Shaping a minibinder for a DUF669 domain-containing protein

The target is a DUF669 domain-containing protein, with this sequence: MNLADLDEKYMKVEPARGGRYEPLPDGKYVCRLERAEVRKNKGNDGKHLFLVLVVDEGTMKGRRVYHNRVIADNEKALAWLKNDLLAIGYNDYVSKLESLVGKCVGTRVRVTLKTTTNPGDGKKSQVVYLDPVRGR

The starting design is a 78-residue minibinder: DFDPDLAFALPLDGDRYIYVAYDPDTDSITLLYYAPGGDVLSFTFPADADDDFNYDTDDFIDYFLDLIREYERRRRRR

A model of the two together, with the target as the first chain:
């Protein structure tokens, strides 16, 4: 093989990244809820919602999103907890959540990854939103 | 009331990072970890931690580090 024959392709390829993360691009993904639990926070007596969502269709099928949301006595926090819970099909009292949330496993959930810009330093990162999947 | 010290990537083990994001739509902070196999871990808590009495952001970062350690231990067994 003459290495000069490779130059055109070589200049166009992007370098591979071994052993690092391959981020899930921004977008909307139809996922299946694989696990759902209420877990205790560590280092305090608070609790959080723990969800494992598996992308169930498209080119990213099989990618998992581990979504954790702190449960807090704060109106905005409770509103977003309620949004997450309705997205996974939970519509009952929060006091029953720990015993019943596991029954939501198998529900389809639309997961959005969205890039935001941090106001302090202009760096970009992603946030996670959940919505119900509308019928098929 | 976003804390600028949270707007950074923390190195874990070599070239792995935790990313920190403020979400103005929910007034919350999200911690993100991108695992080598393509999985994403996130941990979201209210930006106003003072309402939770004696919480600070470092406690939630420590929680998220423990969740990552648990995830990596389970992943390595697969």
């Amino acid at each position: 093989m003459n290495l000069a024959d490779l130059d055109e392709k070589y200049m166009k390829v992007e370098p591979a990244r071994g052993g690092r993360y391959e981020p899930l691009p921004d977008g909307k993904y139809v996922c299946r809820l694989e696990r759902a639990e209420v877990r205790k926070n560590k280092g305090n007596d608070g609790k959080h919602l723990f969800l494992v969502l598996v992308v169930d269709e498209g080119t990213m099928k099989g990618r998992r999103v581990y979504h954790n949301r702190v449960i807090a006595d704060n109106e905005k926090a409770l509103a977003w907890l309620k949004n997450d819970l309705l997205a996974i099909g939970y519509n009952d009292y929060v006091s029953k959540l720990e015993s019943l949330v596991g029954k939501c496993v198998g529900t389809r959930v639309r997961v959005t990854l969205k890039t935001t810009t941090n106001p302090g330093d202009g760096k970009k990162s992603q946030v996670v939103y959940l919505d119900p999947v509308r019928g098929r | 009331d976003f804390d600028p010290d949270l707007a950074f990537a923390l190195p874990l083990d070599g070239d792995r990072y935790i990313y920190v994001a403020y979400d103005p739509d929910t007034d919350s902070i999200t911690l993100l970890y991108y695992a080598p196999g393509g999985d994403v871990l996130s941990f979201t808590f209210p930006a106003d931690a003072d309402d939770d009495f004696n919480y600070d952001t470092d406690d939630f970062i420590d929680y998220f580090l423990d969740l990552i350690r648990e995830y990596e231990r389970r992943r390595r067994r697969r």

The site centers on a target strand running from Arg63 to Val70, which pairs backbone to backbone with the binder's fourth strand. The binder's helix lies against target Arg39, Asn41 and Lys42, while its second and third strands reach the target segment from Lys114 to Tyr129. All structures and binding outcomes here are computer predictions, and none has been measured.

Is predicted binding to the target lower or higher after the binder substitutions Tyr55Leu + Glu70Asp?

Result: Much lower. In the starting design, binder Tyr55 hydrogen-bonds to target Asn44 and the backbone of Gly46, and binder Glu70 forms a salt bridge from the helix to target Arg39. Leucine has no hydroxyl and aspartate has less reach, so either could be costly, but the mutant cannot be placed reliably on the target.

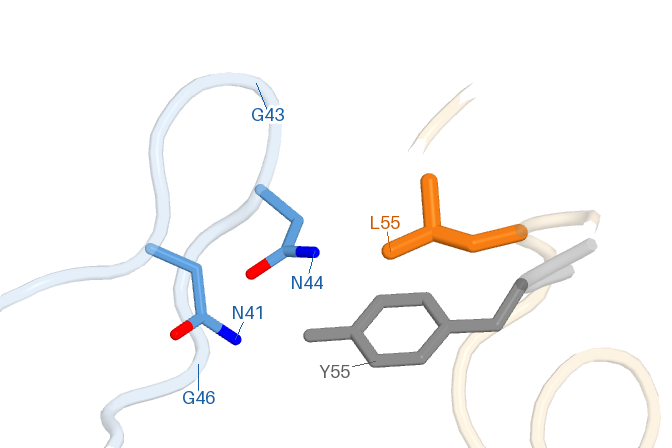
Tyr55Leu near target Asn44 and Gly46, with the old side chain gray, the new one orange and target residues blue. In every panel, a dashed line is a polar contact in that particular model; the discussion ignores those that don't recur across predictions.

Does Phe60Leu + Glu70Ala strengthen or weaken the modelled complex?

Result: It weakens it greatly. Binder Phe60, in the helix, normally rests against target Val70. Leucine offers less nonpolar surface there, and alanine at 70 cannot pair with target Arg39. Both explanations are inferences, since no dependable bound structure emerges.

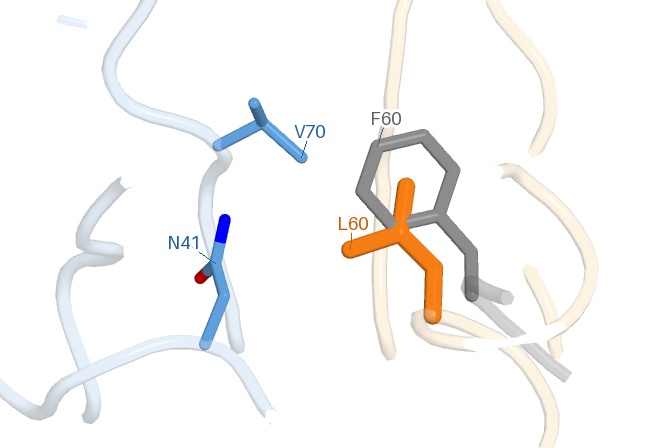
Phe60Leu beside target Asn41 and Val70.

Consider Leu32Val + Leu41Gly: does predicted binding drop?

Result: Yes, it drops steeply. These leucines sit on the binder's third and fourth strands, against target Gln126 and Tyr66 respectively. Both substitutions remove bulk, and glycine may also loosen the pairing strand. Where the mutant would sit is uncertain.

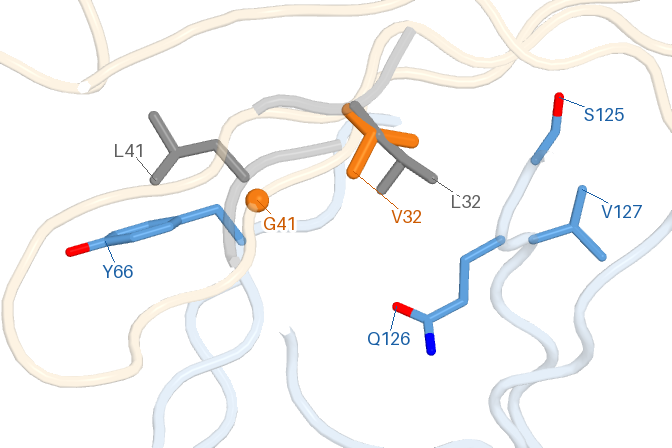
Leu32Val + Leu41Gly with target Tyr66 and Gln126.

Is Tyr19Val + Asp52Tyr expected to be a poorer binder than the best design so far?

Result: Yes, a far poorer one, with no trustworthy placement. Binder Tyr19, on the second strand, only grazes target Ser125, and the binder's loop residue Asp52 has no steady partner. The contacts do not explain the loss.

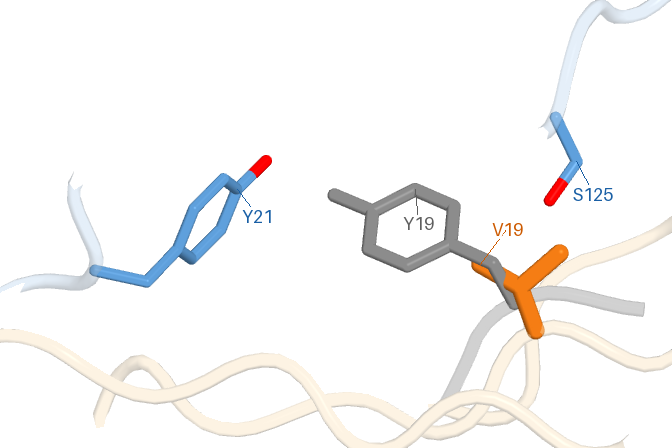
Tyr19Val, laid onto the earlier design's pose, near target Tyr21 and Ser125.

Does Tyr22Ile + Asp66Leu outperform the best design so far in predicted binding?

Result: No, it underperforms badly. Binder Tyr22, on the second strand, lies against target Pro119 and hydrogen-bonds through its backbone to target Asn118. Binder Asp66, in the helix, just reaches target Lys42. Losing a ring beside proline or a negative charge near lysine could matter, though the new contacts cannot be resolved.

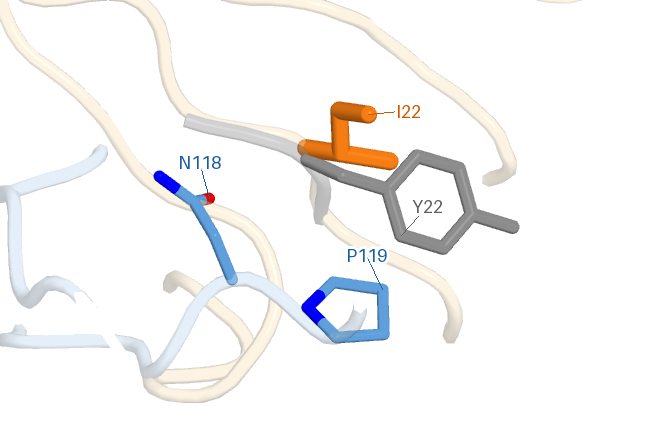
Tyr22Ile, laid onto the earlier design's pose, beside target Asn118 and Pro119.

Suppose we swap in Tyr22Lys + Leu67Val. Is that a predicted upgrade?

Result: No, a large downgrade, again without a reliable complex. The ring beside target Pro119 gives way to a flexible, charged chain. Binder Leu67 lightly contacts target Arg39, His48 and Asn68, and valine is both shorter and less suited to a helix. Either substitution may be responsible.

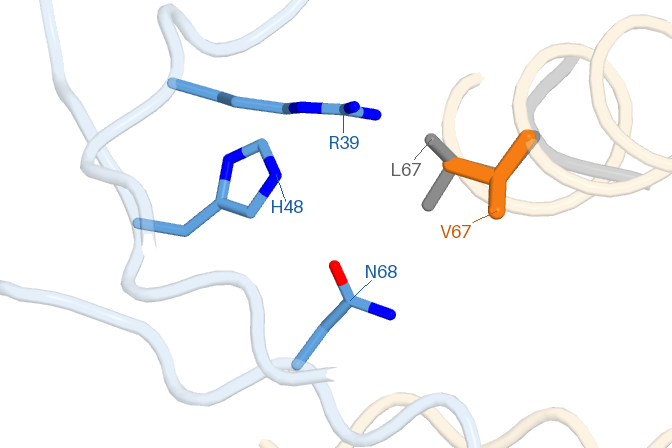
Leu67Val near target Arg39, His48 and Asn68.

Is computed binding lower or higher after Ser28Ile + Arg74Glu?

Result: Higher. Binder Ser28, on the third strand, has no lasting target contact, whereas isoleucine settles against target Trp80. In the binder's helix, Arg74 holds a positive charge close to target Arg35, and glutamate turns that into a salt bridge. Added nonpolar contact and relieved repulsion are both plausible contributors. Binder Asp23 also gains a salt bridge to target Lys114, and binder Thr26 a hydrogen bond to target Tyr129. Both substitutions carry forward.

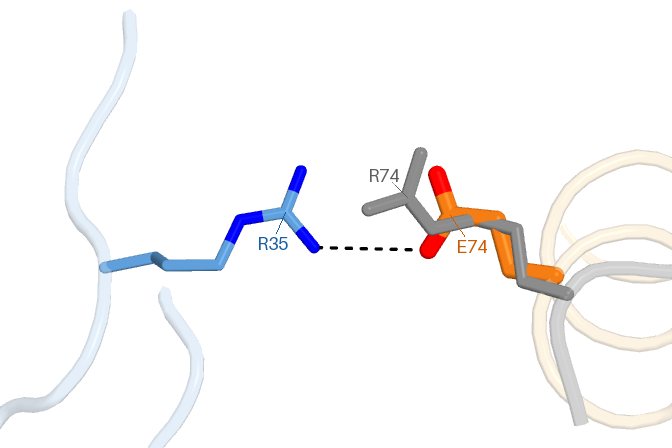
Arg74Glu beside target Arg35.

Does Tyr22Leu + Phe43Ser strengthen or weaken the predicted complex?

Result: It weakens it sharply. Binder Phe43, on the pairing strand, covers target His48 and Asn68, while serine only brushes Asn68. Neighboring binder Thr44 loses its backbone hydrogen bond to target Val70, suggesting that the pairing frays. At binder position 22, a faint contact with target Thr116 becomes a backbone hydrogen bond, which does not rescue the mutant.

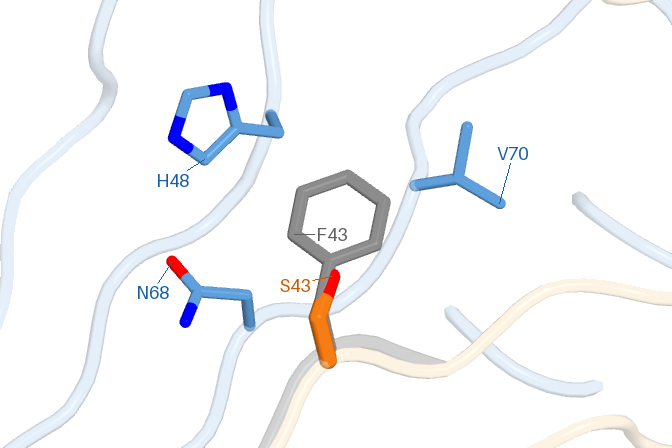
Phe43Ser with target His48, Asn68 and Val70.

Take Leu32Thr + Pro46Ala: does modelled binding drop?

Result: Yes, it falls a long way. Binder Leu32 only skims target Gln126 and Val128 here, and threonine adds a hydrogen bond to the Gln126 backbone. Binder Pro46, on the fourth strand, contacts target Lys76 and Ala77, but alanine keeps only Lys76. Binder Leu67 also loses contact with target His48 and Asn68, so lost packing may outweigh the new bond.

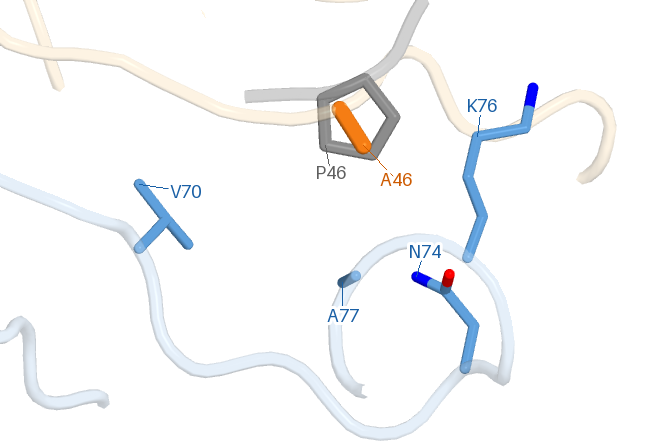
Pro46Ala near target Lys76 and Ala77.

Is Gly37Asn + Val40Ile predicted to bind more poorly than the best design so far?

Result: No, it is predicted to bind better. Binder Ile40 keeps valine's backbone hydrogen bonds to target Arg64 and Tyr66, and its extra carbon brings it against target Leu24 and Leu113. The binder's loop position 37 grazes target Tyr21 before and after, but adjacent Pro36 gains a backbone hydrogen bond to that tyrosine. A better-filled hydrophobic patch and a better-seated loop may both help. Both substitutions are kept.

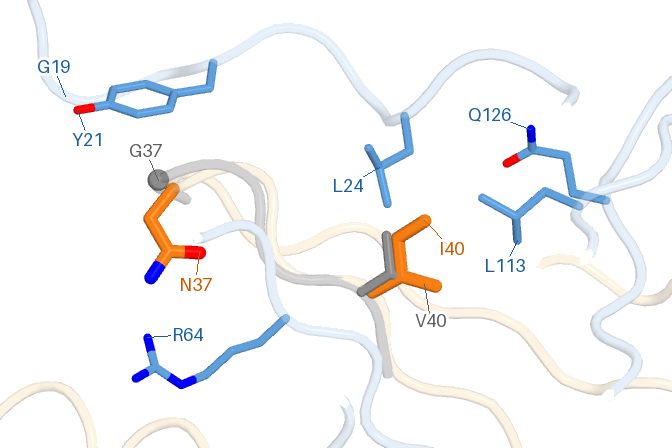
Gly37Asn + Val40Ile with target Tyr21, Leu24, Arg64 and Leu113.

Does Tyr34Met + Ile40Phe outperform the best design so far in computed binding?

Result: No, it underperforms by a wide margin. Binder Tyr34, on the third strand, touches target Pro23 and hydrogen-bonds to Gln126, and methionine retains only Pro23. Binder Phe40 keeps the strand pairing and target Leu113, but trades target Leu24 for Val65, Gln126 and Val128. Hydrogen bonds from the binder's backbone to target Tyr21 and Asn118 disappear, perhaps because the larger ring shifts the binder.

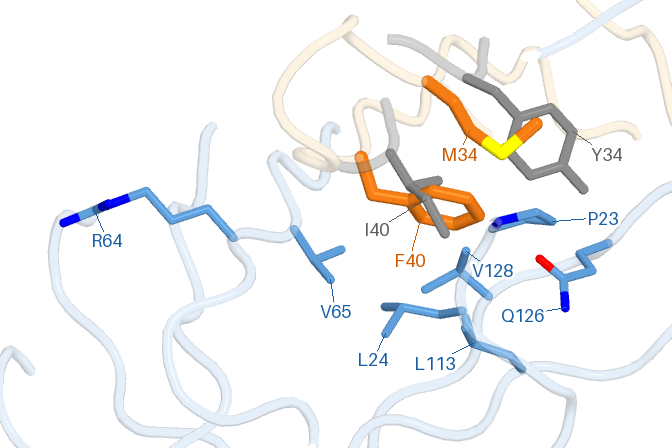
Tyr34Met + Ile40Phe among target Pro23, Leu24, Val65, Leu113 and Gln126.

Would swapping in Tyr55Phe + Glu74Tyr be an upgrade for predicted binding?

Result: No, a downgrade. In the best design so far, binder Tyr55 leans on target Ala72, and binder Glu74 is in marginal contact with target Arg35. Neither replacement finds a steady partner. The missing hydroxyl at 55 or the missing charge at 74 could account for the decline.

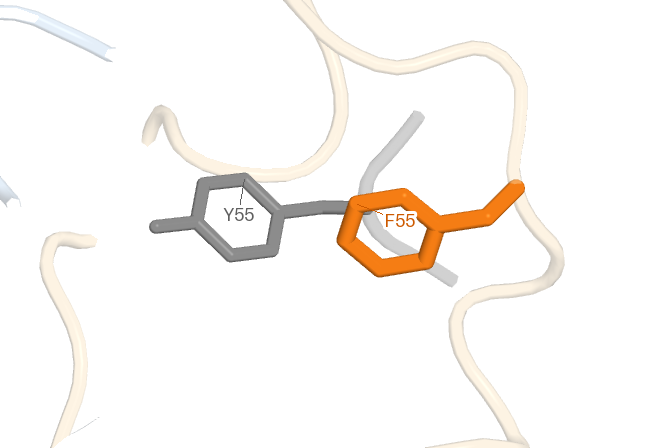
Tyr55Phe, with the old binder laid onto the new pose and no target residue close enough to draw.

Is expected binding lower or higher after Tyr55Met + Glu74Trp?

Result: Far lower. Binder position 55 moves from target Ala72 to Asn44, and position 74 from target Arg35 to Tyr66. Binder Phe60 meanwhile loses target Val70. Both new side chains find something to touch, but apparently not enough to replace the earlier arrangement.

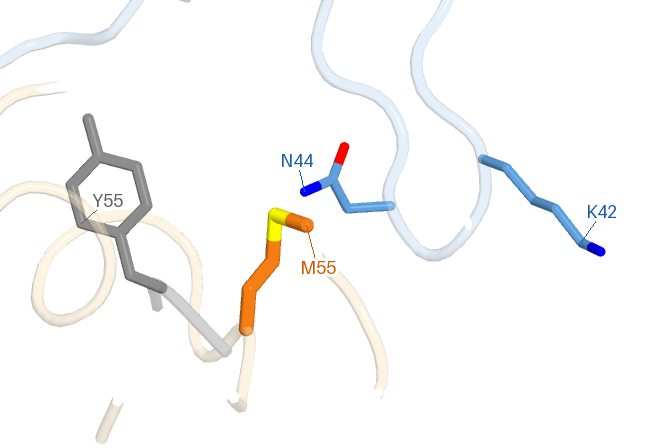
Tyr55Met near target Lys42 and Asn44, with the old binder laid onto the new pose.

Does Asp23Tyr + Leu41Phe strengthen or weaken the computed complex?

Result: It weakens it severely, leaving no credible bound arrangement. Binder Asp23, on the second strand, forms a salt bridge with target Lys114, contacts Thr116 and hydrogen-bonds to Tyr129. A large, neutral tyrosine is unlikely to reproduce that network. Phenylalanine at binder position 41 may also fit target Tyr66 less well than leucine does.

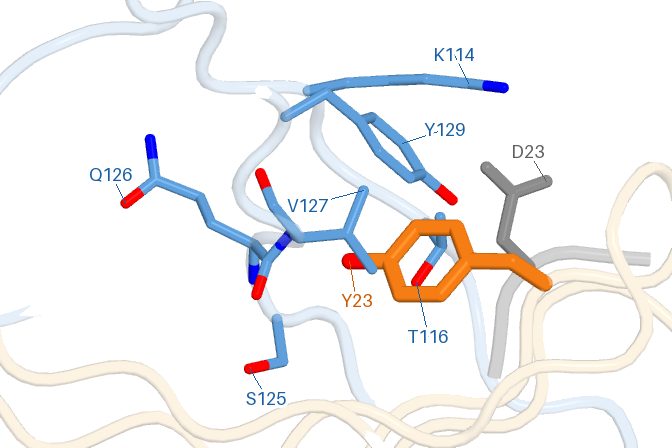
Asp23Tyr, laid onto the earlier design's pose, near target Lys114, Thr116 and Tyr129.

Judge the Ile28Thr + Leu32Lys mutant: does predicted binding drop?

Result: Yes, it drops heavily. Threonine at binder position 28 gives up isoleucine's contact with target Trp80, consistent with that ring preferring a larger, nonpolar neighbor. Binder Lys32 stays against target Gln126 and adds a hydrogen bond to it. However, binder Asp23 loses its salt bridge to target Lys114, and binder Thr26 its hydrogen bond to target Tyr129.

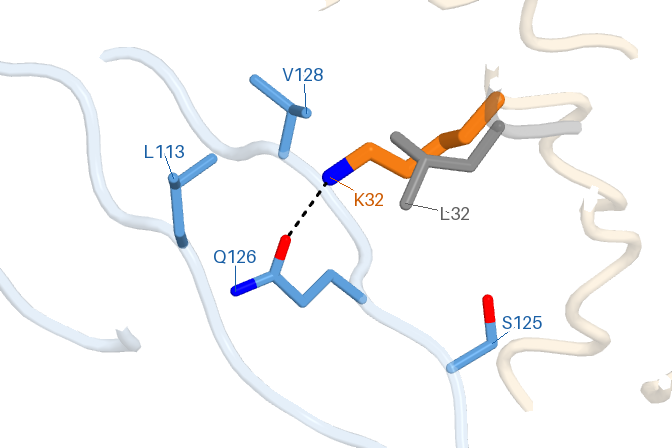
Leu32Lys near target Leu113, Gln126 and Val128.

Is Leu41Tyr + Tyr63His modelled as a poorer binder than the best design so far?

Result: Yes, a much poorer one. Binder position 41 still meets target Tyr66. In the binder's helix, His63 keeps tyrosine's contacts with target Asn41 and Lys42 and adds hydrogen bonds to target His48 and the Lys42 backbone. These local contacts do not explain the result, though it may matter that binder Tyr55 and Phe60 lose target Ala72 and Val70 respectively.

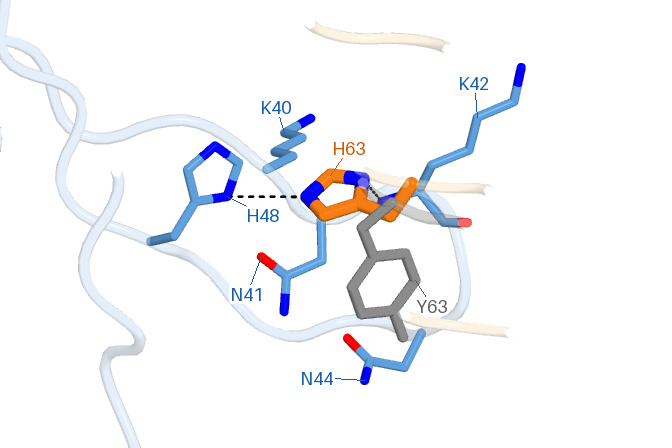
Tyr63His beside target Asn41, Lys42 and His48.

Is Thr26Lys + Pro46Ile predicted to outperform the best design so far?

Result: No, it underperforms. Lysine at the binder's loop position 26 stays against target Trp80 and Tyr129 but lacks threonine's hydrogen bond to Tyr129. Binder Ile46 keeps target Lys76 and Ala77 and adds Trp80. Binder Asp25 loses its salt bridge to target Lys114, possibly because a positive charge now sits next door.

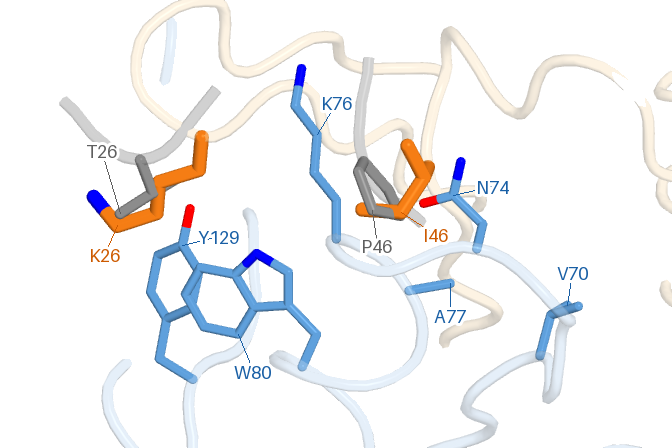
Thr26Lys + Pro46Ile with target Lys76, Ala77, Trp80 and Tyr129.

Suppose we swap in Ala7Pro + Phe8Gly. Is that an upgrade for modelled binding?

Result: Yes, an upgrade. In this binder loop, Ala7 only grazes target Lys123, and Phe8 has no steady partner. Afterward, binder Pro7 lightly touches target Asn118 and Asp121, and the backbone of binder Gly8 hydrogen-bonds to Asp121. Binder Phe2 also comes to rest on target Asn118 and Pro119. Rigid proline beside flexible glycine may let the loop turn toward the target. Both substitutions are kept.

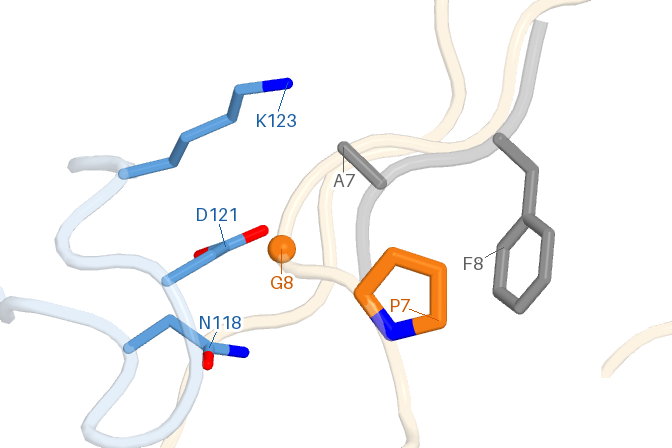
Ala7Pro + Phe8Gly near target Asn118, Asp121 and Lys123, with the old binder laid onto the new pose.

The best design overall carries Ala7Pro + Phe8Gly + Ser28Ile + Gly37Asn + Val40Ile + Arg74Glu. It is predicted to bind far better than the starting design, with a confidently modelled interface.

Its sequence is: DFDPDLPGALPLDGDRYIYVAYDPDTDIITLLYYAPNGDILSFTFPADADDDFNYDTDDFIDYFLDLIREYERERRRR

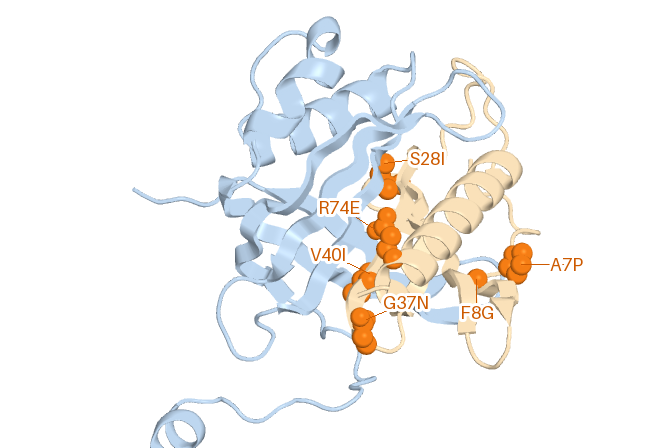
The whole final complex, with the target pale blue, the binder pale orange and side chains that differ from the start as orange spheres.

What does this target want from a binder? The substitutions come in pairs, so preferences at single positions remain inferences. The predictions favor an intact strand pairing through binder positions 40, 42 and 44, supported by nonpolar side chains of closely matched size. That means isoleucine at 40 against target Leu24, leucine at 41 against target Tyr66, phenylalanine at 43 over target His48 and Asn68, and proline at 46 beside target Lys76 and Ala77. On the binder's third strand, they favor isoleucine at 28 for target Trp80, with Leu32 and Tyr34 at target Gln126.

Around that core, the predictions favor acidic binder residues facing the target's positive charges: Asp23 and Asp25 at target Lys114, Glu70 at target Arg39, and Glu74 at target Arg35. They also favor keeping the binder's aromatic residues at 22, 55, 60 and 63, and a proline and glycine pair near target Asp121.

The changes to avoid, by these predictions, are placing a positive charge opposite target Arg35, shortening or neutralizing salt-bridge partners, trimming the side chains at binder positions 41 and 43, and putting rings at 40 or 41. Several mutants gain hydrogen bonds and still fare worse, so any new contact should be weighed against what the rest of the interface loses.